# Tuning a minibinder against an Actinomycetota deaminase

Target, a CMP/dCMP-type deaminase domain-containing protein: MHAAGQDGWDALDEIWREAFRQAWEATVTGNIGVGAVVSDDTGRIVAASRNRVTDREAPIGELAGTTLAHAEMNALARLPFRAPRTLVLTTTLQPCLQCAAAIRMGPIARVRVAGADPLWDGAGAFSHLNSWLGRRSDAPVEGPRRDEVGVFATLLARVGPGARDHVEEGLRARGEGPLLDLAARVRADGTVDKLRHGSVTAAFTALRPDLLDVVDQLRRSGT

Starting binder, 65 residues: GFDFDDIGRDDPFFRRNFRQLERPFRALARKNDPDIDEQEFFQLVMILAYVLAKAENSGDAMYMH

The two are predicted to dock like this:
């Protein structure tokens, strides 16, 4: 079955394209490559931001220079007062526990996710730990994707500053070995440096054969 | 459920996480649910700070740096 891999990137809506632009900006500025966009029910972008863990400064209300400076958190921080609870959060990587809580606090009716992040596969259970969050409705989640777009989204988060050894061991144990091998190669051979001055679409296009190879490897392993 | 006895309030990750989370989460709460009880709000931030500190001490979250 190959139809899903042929049109994944070209079929992305403008909201996804902005989320990936934000993720790319994070990657090329030395952050963890994650982008997030909040849109209304007509598809209009309300806010967009990115991971800023290594940035020295951030817009007022956003975080920078801390491991907590996540894309979802920063996008939510840009929302206007009393936004209606009808908004859609589109994020390139599966949210961590912190961001899952922030999403539930915010005016988010629905979440779309591109890349899987298996370190955070239990984050959805957080609502049972706090009575206030438990009373709020879950926002349905679309994704993560299992195609080359999903692999690309996670790759953007892995090609930044190298992960610590125990984190990488955990990711390999959860099936990310082929993706981590690609990330290491792309860092070592200067591919990111060559691509950093172009668009995120150019980066995806250049990496597409490798992304498809990773997809095939993950399918063979049952991941 | 949670057992806060694993990590004390003096844990450096817990203290940092609480300091860094409280202000932005309070801003979100005021924007989106002005009726949140102050005790429930601080409980939420404490739980987040604790769980993130536990993950950081185990190394599961540190790659997100």
């Amino acid at each position: 079955m190959h139809a899903a891999g042929q049109d994944g990137w070209d079929a992305l809506d403008e909201i996804w394209r902005e989320a990936f632009r934000q993720a790319w900006e994070a990657t090329v500025t030395g952050n963890i490559g994650v982008g997030a966009v909040v849109s209304d029910d007509t598809g209009r972008i309300v806010a967009a931001s990115r991971n800023r863990v290594t940035d020295r400064e951030a817009p007022i209300g956003e975080l920078a220079g801390t491991t907590l400076a996540h894309a979802e958190m920063n996008a939510l921080a840009r929302l206007p007062f009393r936004a209606p609870r009808t908004l859609v959060l589109t994020t390139t990587l599966q949210p961590c526990l912190q961001c899952a809580a922030a999403i539930r606090m915010g005016p988010i009716a629905r979440v779309r996710v591109a890349g899987a992040d298996p370190l955070w596969d239990g984050a959805g259970a957080f609502s049972h730990l706090n009575s206030w969050l438990g009373r709020r409705s879950d926002a349905p989640v679309e994704g993560p994707r299992r195609d080359e777009v999903g692999v690309f989204a996670t790759l953007l988060a892995r090609v930044g500053p190298g992960a610590r050894d125990h984190v990488e061991e955990g990711l390999r144990a959860r099936g990310e070995g082929p993706l981590l091998d690609l990330a290491a190669r792309v860092r070592a051979d200067g591919t990111v440096d060559k691509l950093r001055h172009g668009s995120v679409t150019a980066a995806f296009t250049a990496l597409r054969p490798d992304l498809l190879d990773v997809v095939d490897q993950l399918r063979r392993s049952g991941t | 459920g949670f057992d806060f006895d694993d990590i004390g309030r003096d844990d450096p990750f817990f203290r940092r996480n609480f300091r860094q989370l409280e202000r932005p989460f309070r801003a979100l709460a005021r924007k989106n649910d002005p009726d949140i009880d102050e005790q429930e709000f601080f409980q939420l931030v404490m739980i987040l700070a604790y769980v993130l500190a536990k993950a950081e001490n185990s190394g599961d979250a540190m790659y997100m740096h």

The binder's two main helices lay across a largely hydrophobic target surface that included L68, M73, A102, M105 and W132, while its tail reached W120 and V167. All structures and binding changes here came from computational predictions, and none was measured.

## The first helix and the tail

Round 1 tested P24V, at a first-helix proline that only grazed target L63 and M73. The variant ranked better and became the working design. Valine packed against both residues, and the tail gained contacts too. Replacing proline probably improved the fit and may have steadied the helix.

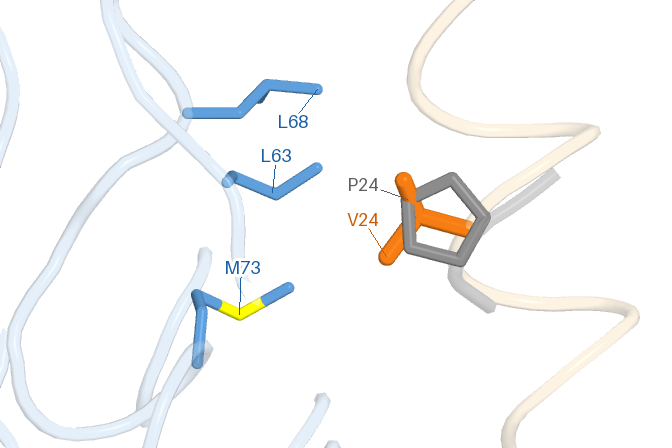
P24V near target L63, L68 and M73, with the old side chain gray, the new one orange and target residues blue. Each close-up shows one of several predicted models, with close polar atoms joined by dashes; some don't hold up in repeat predictions, and the text doesn't count them.

Round 2 combined F25I+M62Y+Y63F. Binder F25 had rested on target M73, A101, A102 and M105, while in the tail M62 touched P161 and G162, and Y63 touched V167. The predicted loss was large, with no reliable bound arrangement. Shrinking F25 may have left a cavity, but the three changes could not be separated.

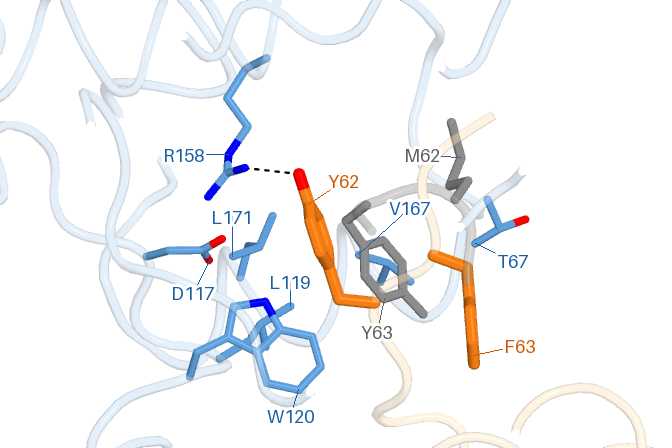
Y63F and M62Y, with target L119, W120, R158 and V167.

In round 3, K31R replaced a first-helix lysine that hydrogen-bonded to the backbone of target A77 and L79 and lay against F81. It ranked lower. Arginine kept the A77 bond but missed L79, and binder D33 lost its bond to target W132. Those losses may explain the drop despite the conserved charge.

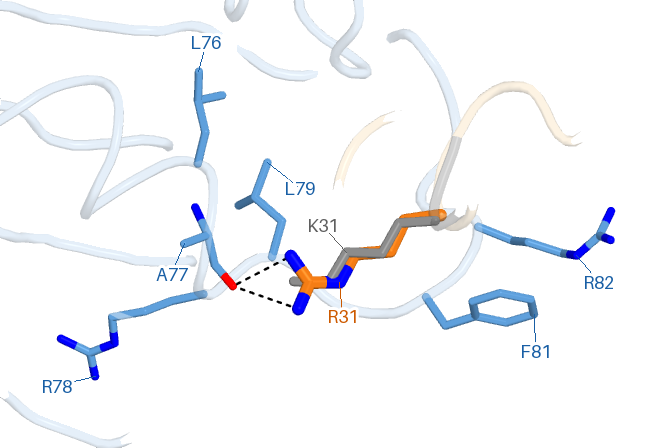
K31R beside target A77, L79, F81 and R82.

## The central hydrophobic surface

Round 4 introduced L48M in the second helix, where leucine packed against target L97. The calculation strongly disfavored it and found no dependable complex. A longer, more flexible side chain may have fitted less well than branched leucine.

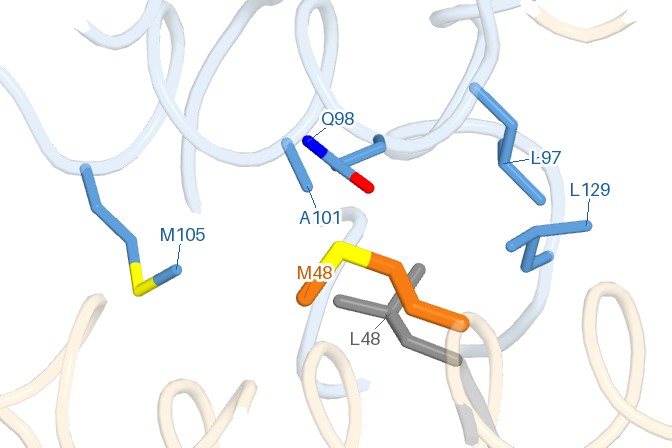
L48M near target L97, Q98 and A101.

Round 5 tried F25H alone, at the ring covering target M73, A101, A102 and M105. It ranked far worse, without a credible placement. Histidine retained a ring but brought polar nitrogens to a nonpolar patch, suggesting that the site needed hydrophobic bulk.

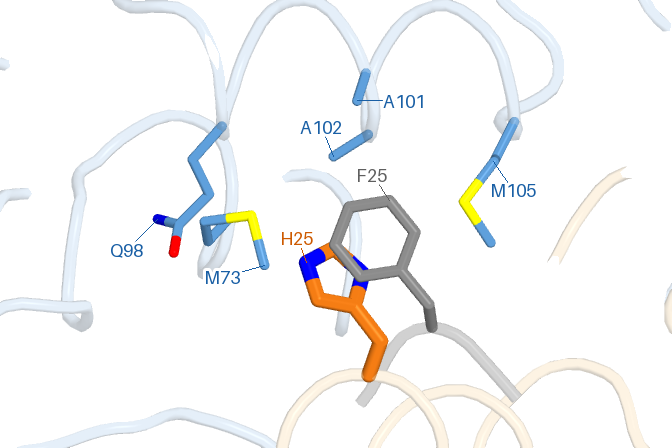
F25H among target M73, A101, A102 and M105.

## Around target W132 and the flanking loops

Round 6 paired E40D+L44R in the second helix. Binder E40 had hydrogen-bonded to target N130 and S131, touched W132 and formed a salt bridge with R135; L44 had packed against N130, W132 and L133. The predicted effect was strongly negative, leaving the binding mode uncertain. Shortening the acid or burying a positive charge could each have been responsible.

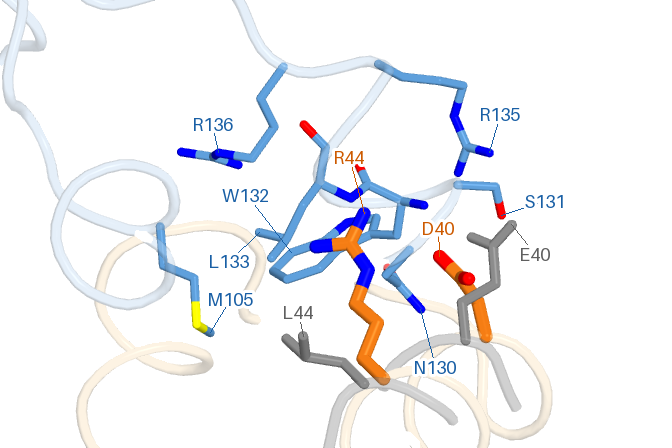
L44R and E40D overlaid on the earlier pose, near target W132, L133 and R135.

Round 7 made L28F+D33L+D60T. Binder L28 had contacted target L76, A102 and M105; D33, between the helices, engaged W132 and R136; and tail residue D60 touched H166 and V167. The combination ranked far lower and could not be placed reliably. Crowding at position 28 was one possible cause, though no change was isolated.

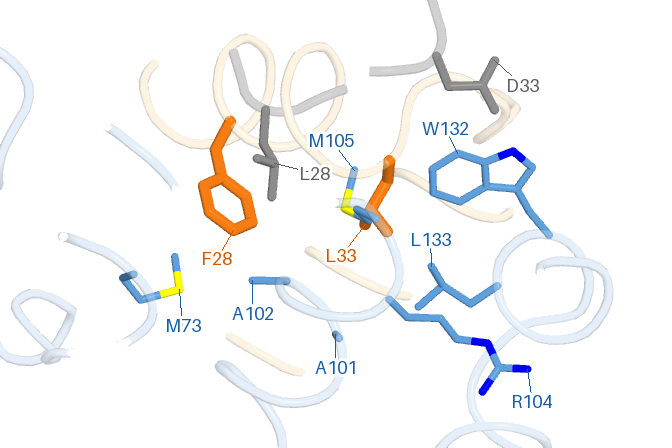
L28F and D33L overlaid on the earlier pose, near target A102, M105 and W132.

Round 8 tested Q20L+D33G. First-helix Q20 had lain against target L68, while D33 had a hydrogen bond to W132 and a salt bridge with R136. The pair gave a predicted gain and was carried forward. L20 packed on both T66 and L68, whereas G33 hardly met the target, and neighboring binder N32 found new contacts. Better hydrophobic coverage, a more flexible loop, or both may have outweighed the lost polar interactions.

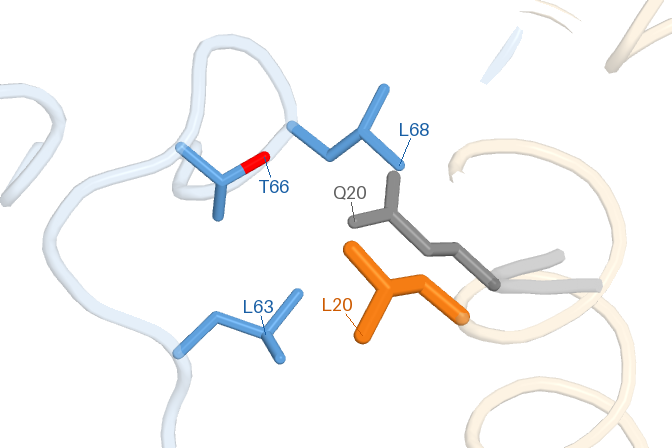
Q20L beside target L63, T66 and L68.

In round 9 came F2M+G33K+E56R. Near the binder's N terminus, F2 had touched target F126; G33 brushed M105 and R136; and second-helix E56 hydrogen-bonded to T67. This set ranked much worse, with no trustworthy pose. Lysine near R136 might have been repelled, but losing the aromatic ring or reversing the charge at 56 could also have mattered.

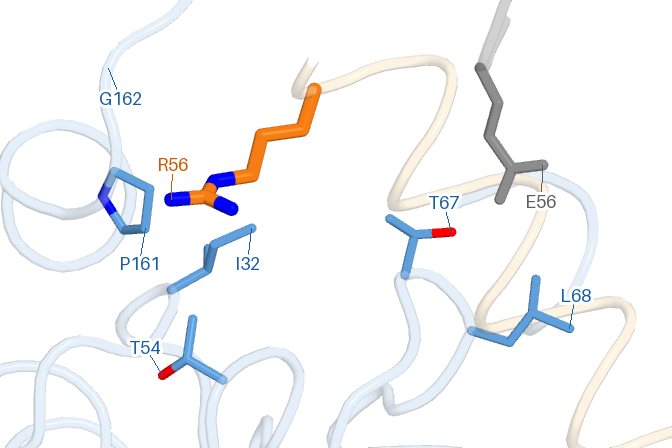
E56R overlaid on the earlier pose, near target T67, L68 and P161.

## The second helix and the tail

Round 10 tried L52Q+M64I. Second-helix L52 had packed against target L68, and tail residue M64 lay on W120 with its backbone bonded to H70. A large predicted loss followed, and no convincing complex emerged. The earlier contacts did not explain why.

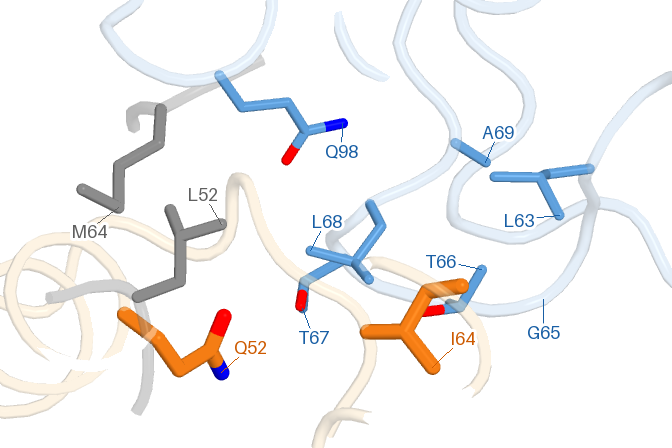
M64I and L52Q overlaid on the earlier pose, near target T67, L68 and Q98.

Round 11 combined Q43E+M62E+M64I. By then, second-helix Q43 had no stable partner, M62 touched target I32 and V53, and M64 met W120 and H70. The calculation favored this trio, which became the working design. E43 hydrogen-bonded to target N130, E62 made no lasting contact, and I64 stayed on W120. The new bond may have helped, and isoleucine was evidently tolerated at 64 in this setting.

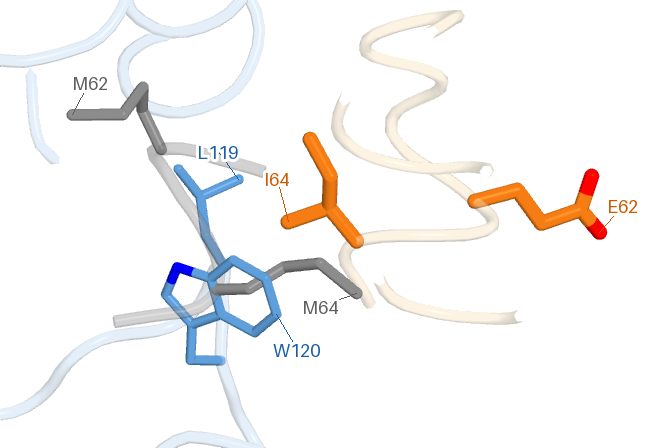
M64I and M62E with target L119 and W120, the old binder overlaid on the new pose.

## The polar edges

Round 12 tested E40P, removing the glutamate that lay on target W132 and paired with R135. Its predicted effect was sharply negative, and the binder's position became uncertain. Proline could not form that salt bridge and may also have distorted the helix.

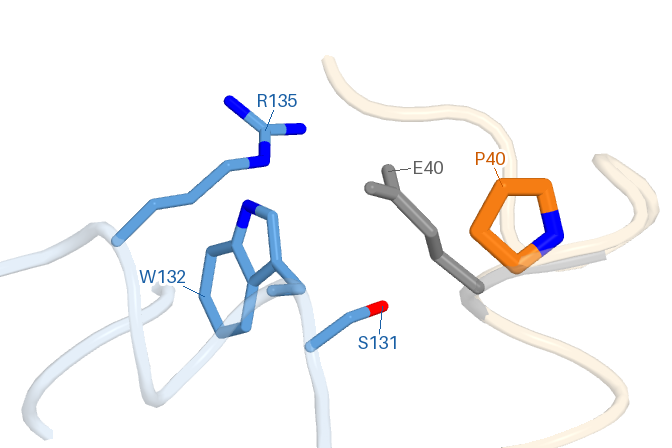
E40P overlaid on the earlier pose, beside target S131, W132 and R135.

Round 13 tried K31R in the updated background, where lysine bonded to the backbone of target A77 and L79 and also contacted P80 and R82. The ranking was essentially unchanged, so lysine stayed. This time arginine kept both the A77 and L79 bonds, which may be why it escaped the penalty of round 3.

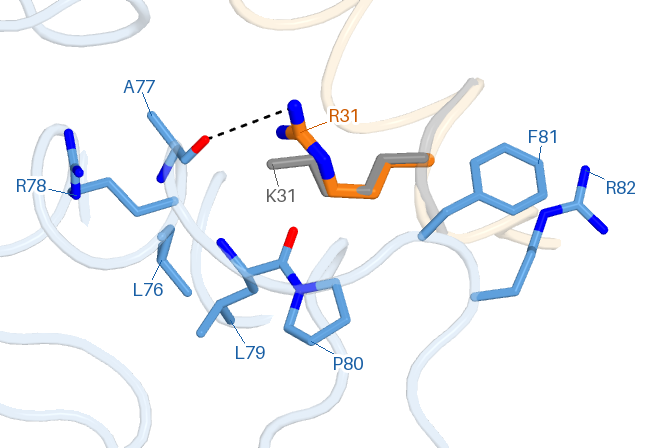
K31R near target A77, L79, P80 and R82.

Round 14 made the reversal E43Q, at the glutamate bonded to target N130. It ranked worse. Glutamine held no steady contact, and binder L28 and K31 lost contacts too. This single change suggested that E43 had contributed in round 11, perhaps because a carboxylate is the stronger hydrogen-bond acceptor.

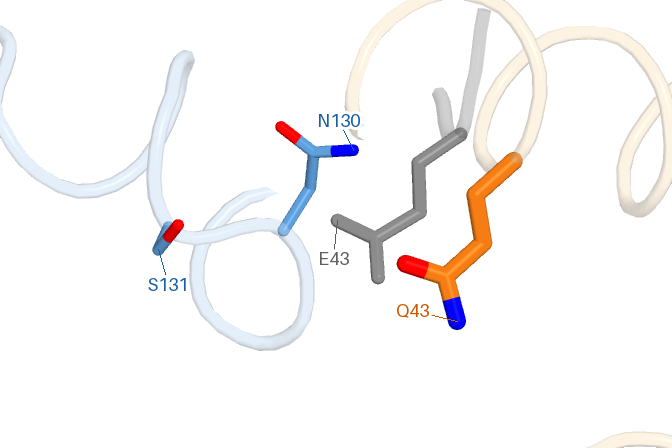
E43Q beside target N130 and S131.

Round 15 tested L52Q alone, where leucine now only skimmed target L68 and Q98. The variant ranked higher and was kept. Glutamine hydrogen-bonded to T67 while packing against L68, apparently suiting a boundary between polar and nonpolar surface. With I64 already present, the contrast with round 10 suggested that the surrounding sequence mattered.

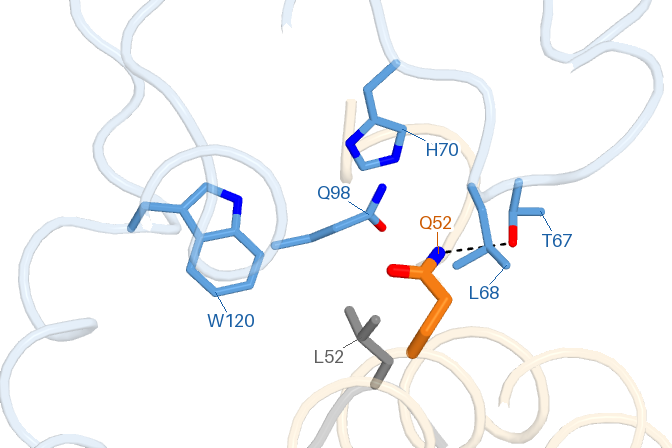
L52Q near target T67, L68 and Q98.

## The assembled interface

The best design carried Q20L+P24V+D33G+Q43E+L52Q+M62E+M64I. It ranked far better than the start, with a confidently predicted interface.

Final binder: GFDFDDIGRDDPFFRRNFRLLERVFRALARKNGPDIDEQEFFELVMILAYVQAKAENSGDAEYIH

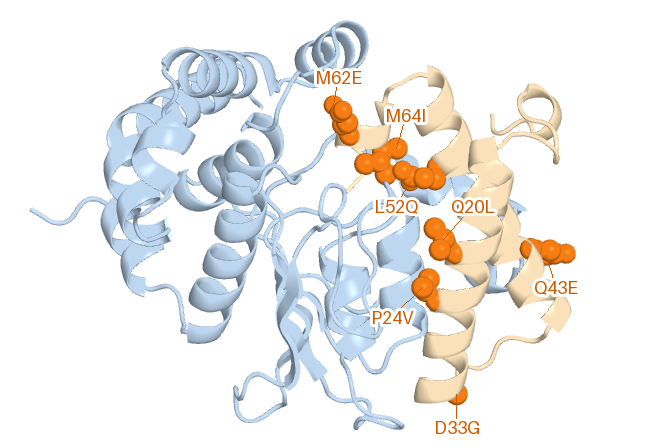
The final complex, with the target pale blue, the binder pale orange and changed side chains as orange spheres.

The predictions favored a hydrophobic first-helix face: binder L20, L21, V24, F25 and L28 covered the target from L63 and L68 across to A102 and M105. On the second helix, L44 met target W132 and L133, and L48 met L97. In the tail, Y63 lay on target V167 and I64 on W120.

Around that core, the calculation favored polar side chains with nearby partners: binder K31 at the backbone of target A77 and L79, E40 at R135, and Q52 at T67. Glutamate was preferred to glutamine at 43, although its N130 bond did not persist in the final model.

The clearest changes to avoid were histidine at 25, methionine at 48 and proline at 40, each strongly disfavored on its own. Arginine at 31 offered no predicted benefit. Changes rejected only in groups remained unresolved, since two that lost together were later kept in a different background.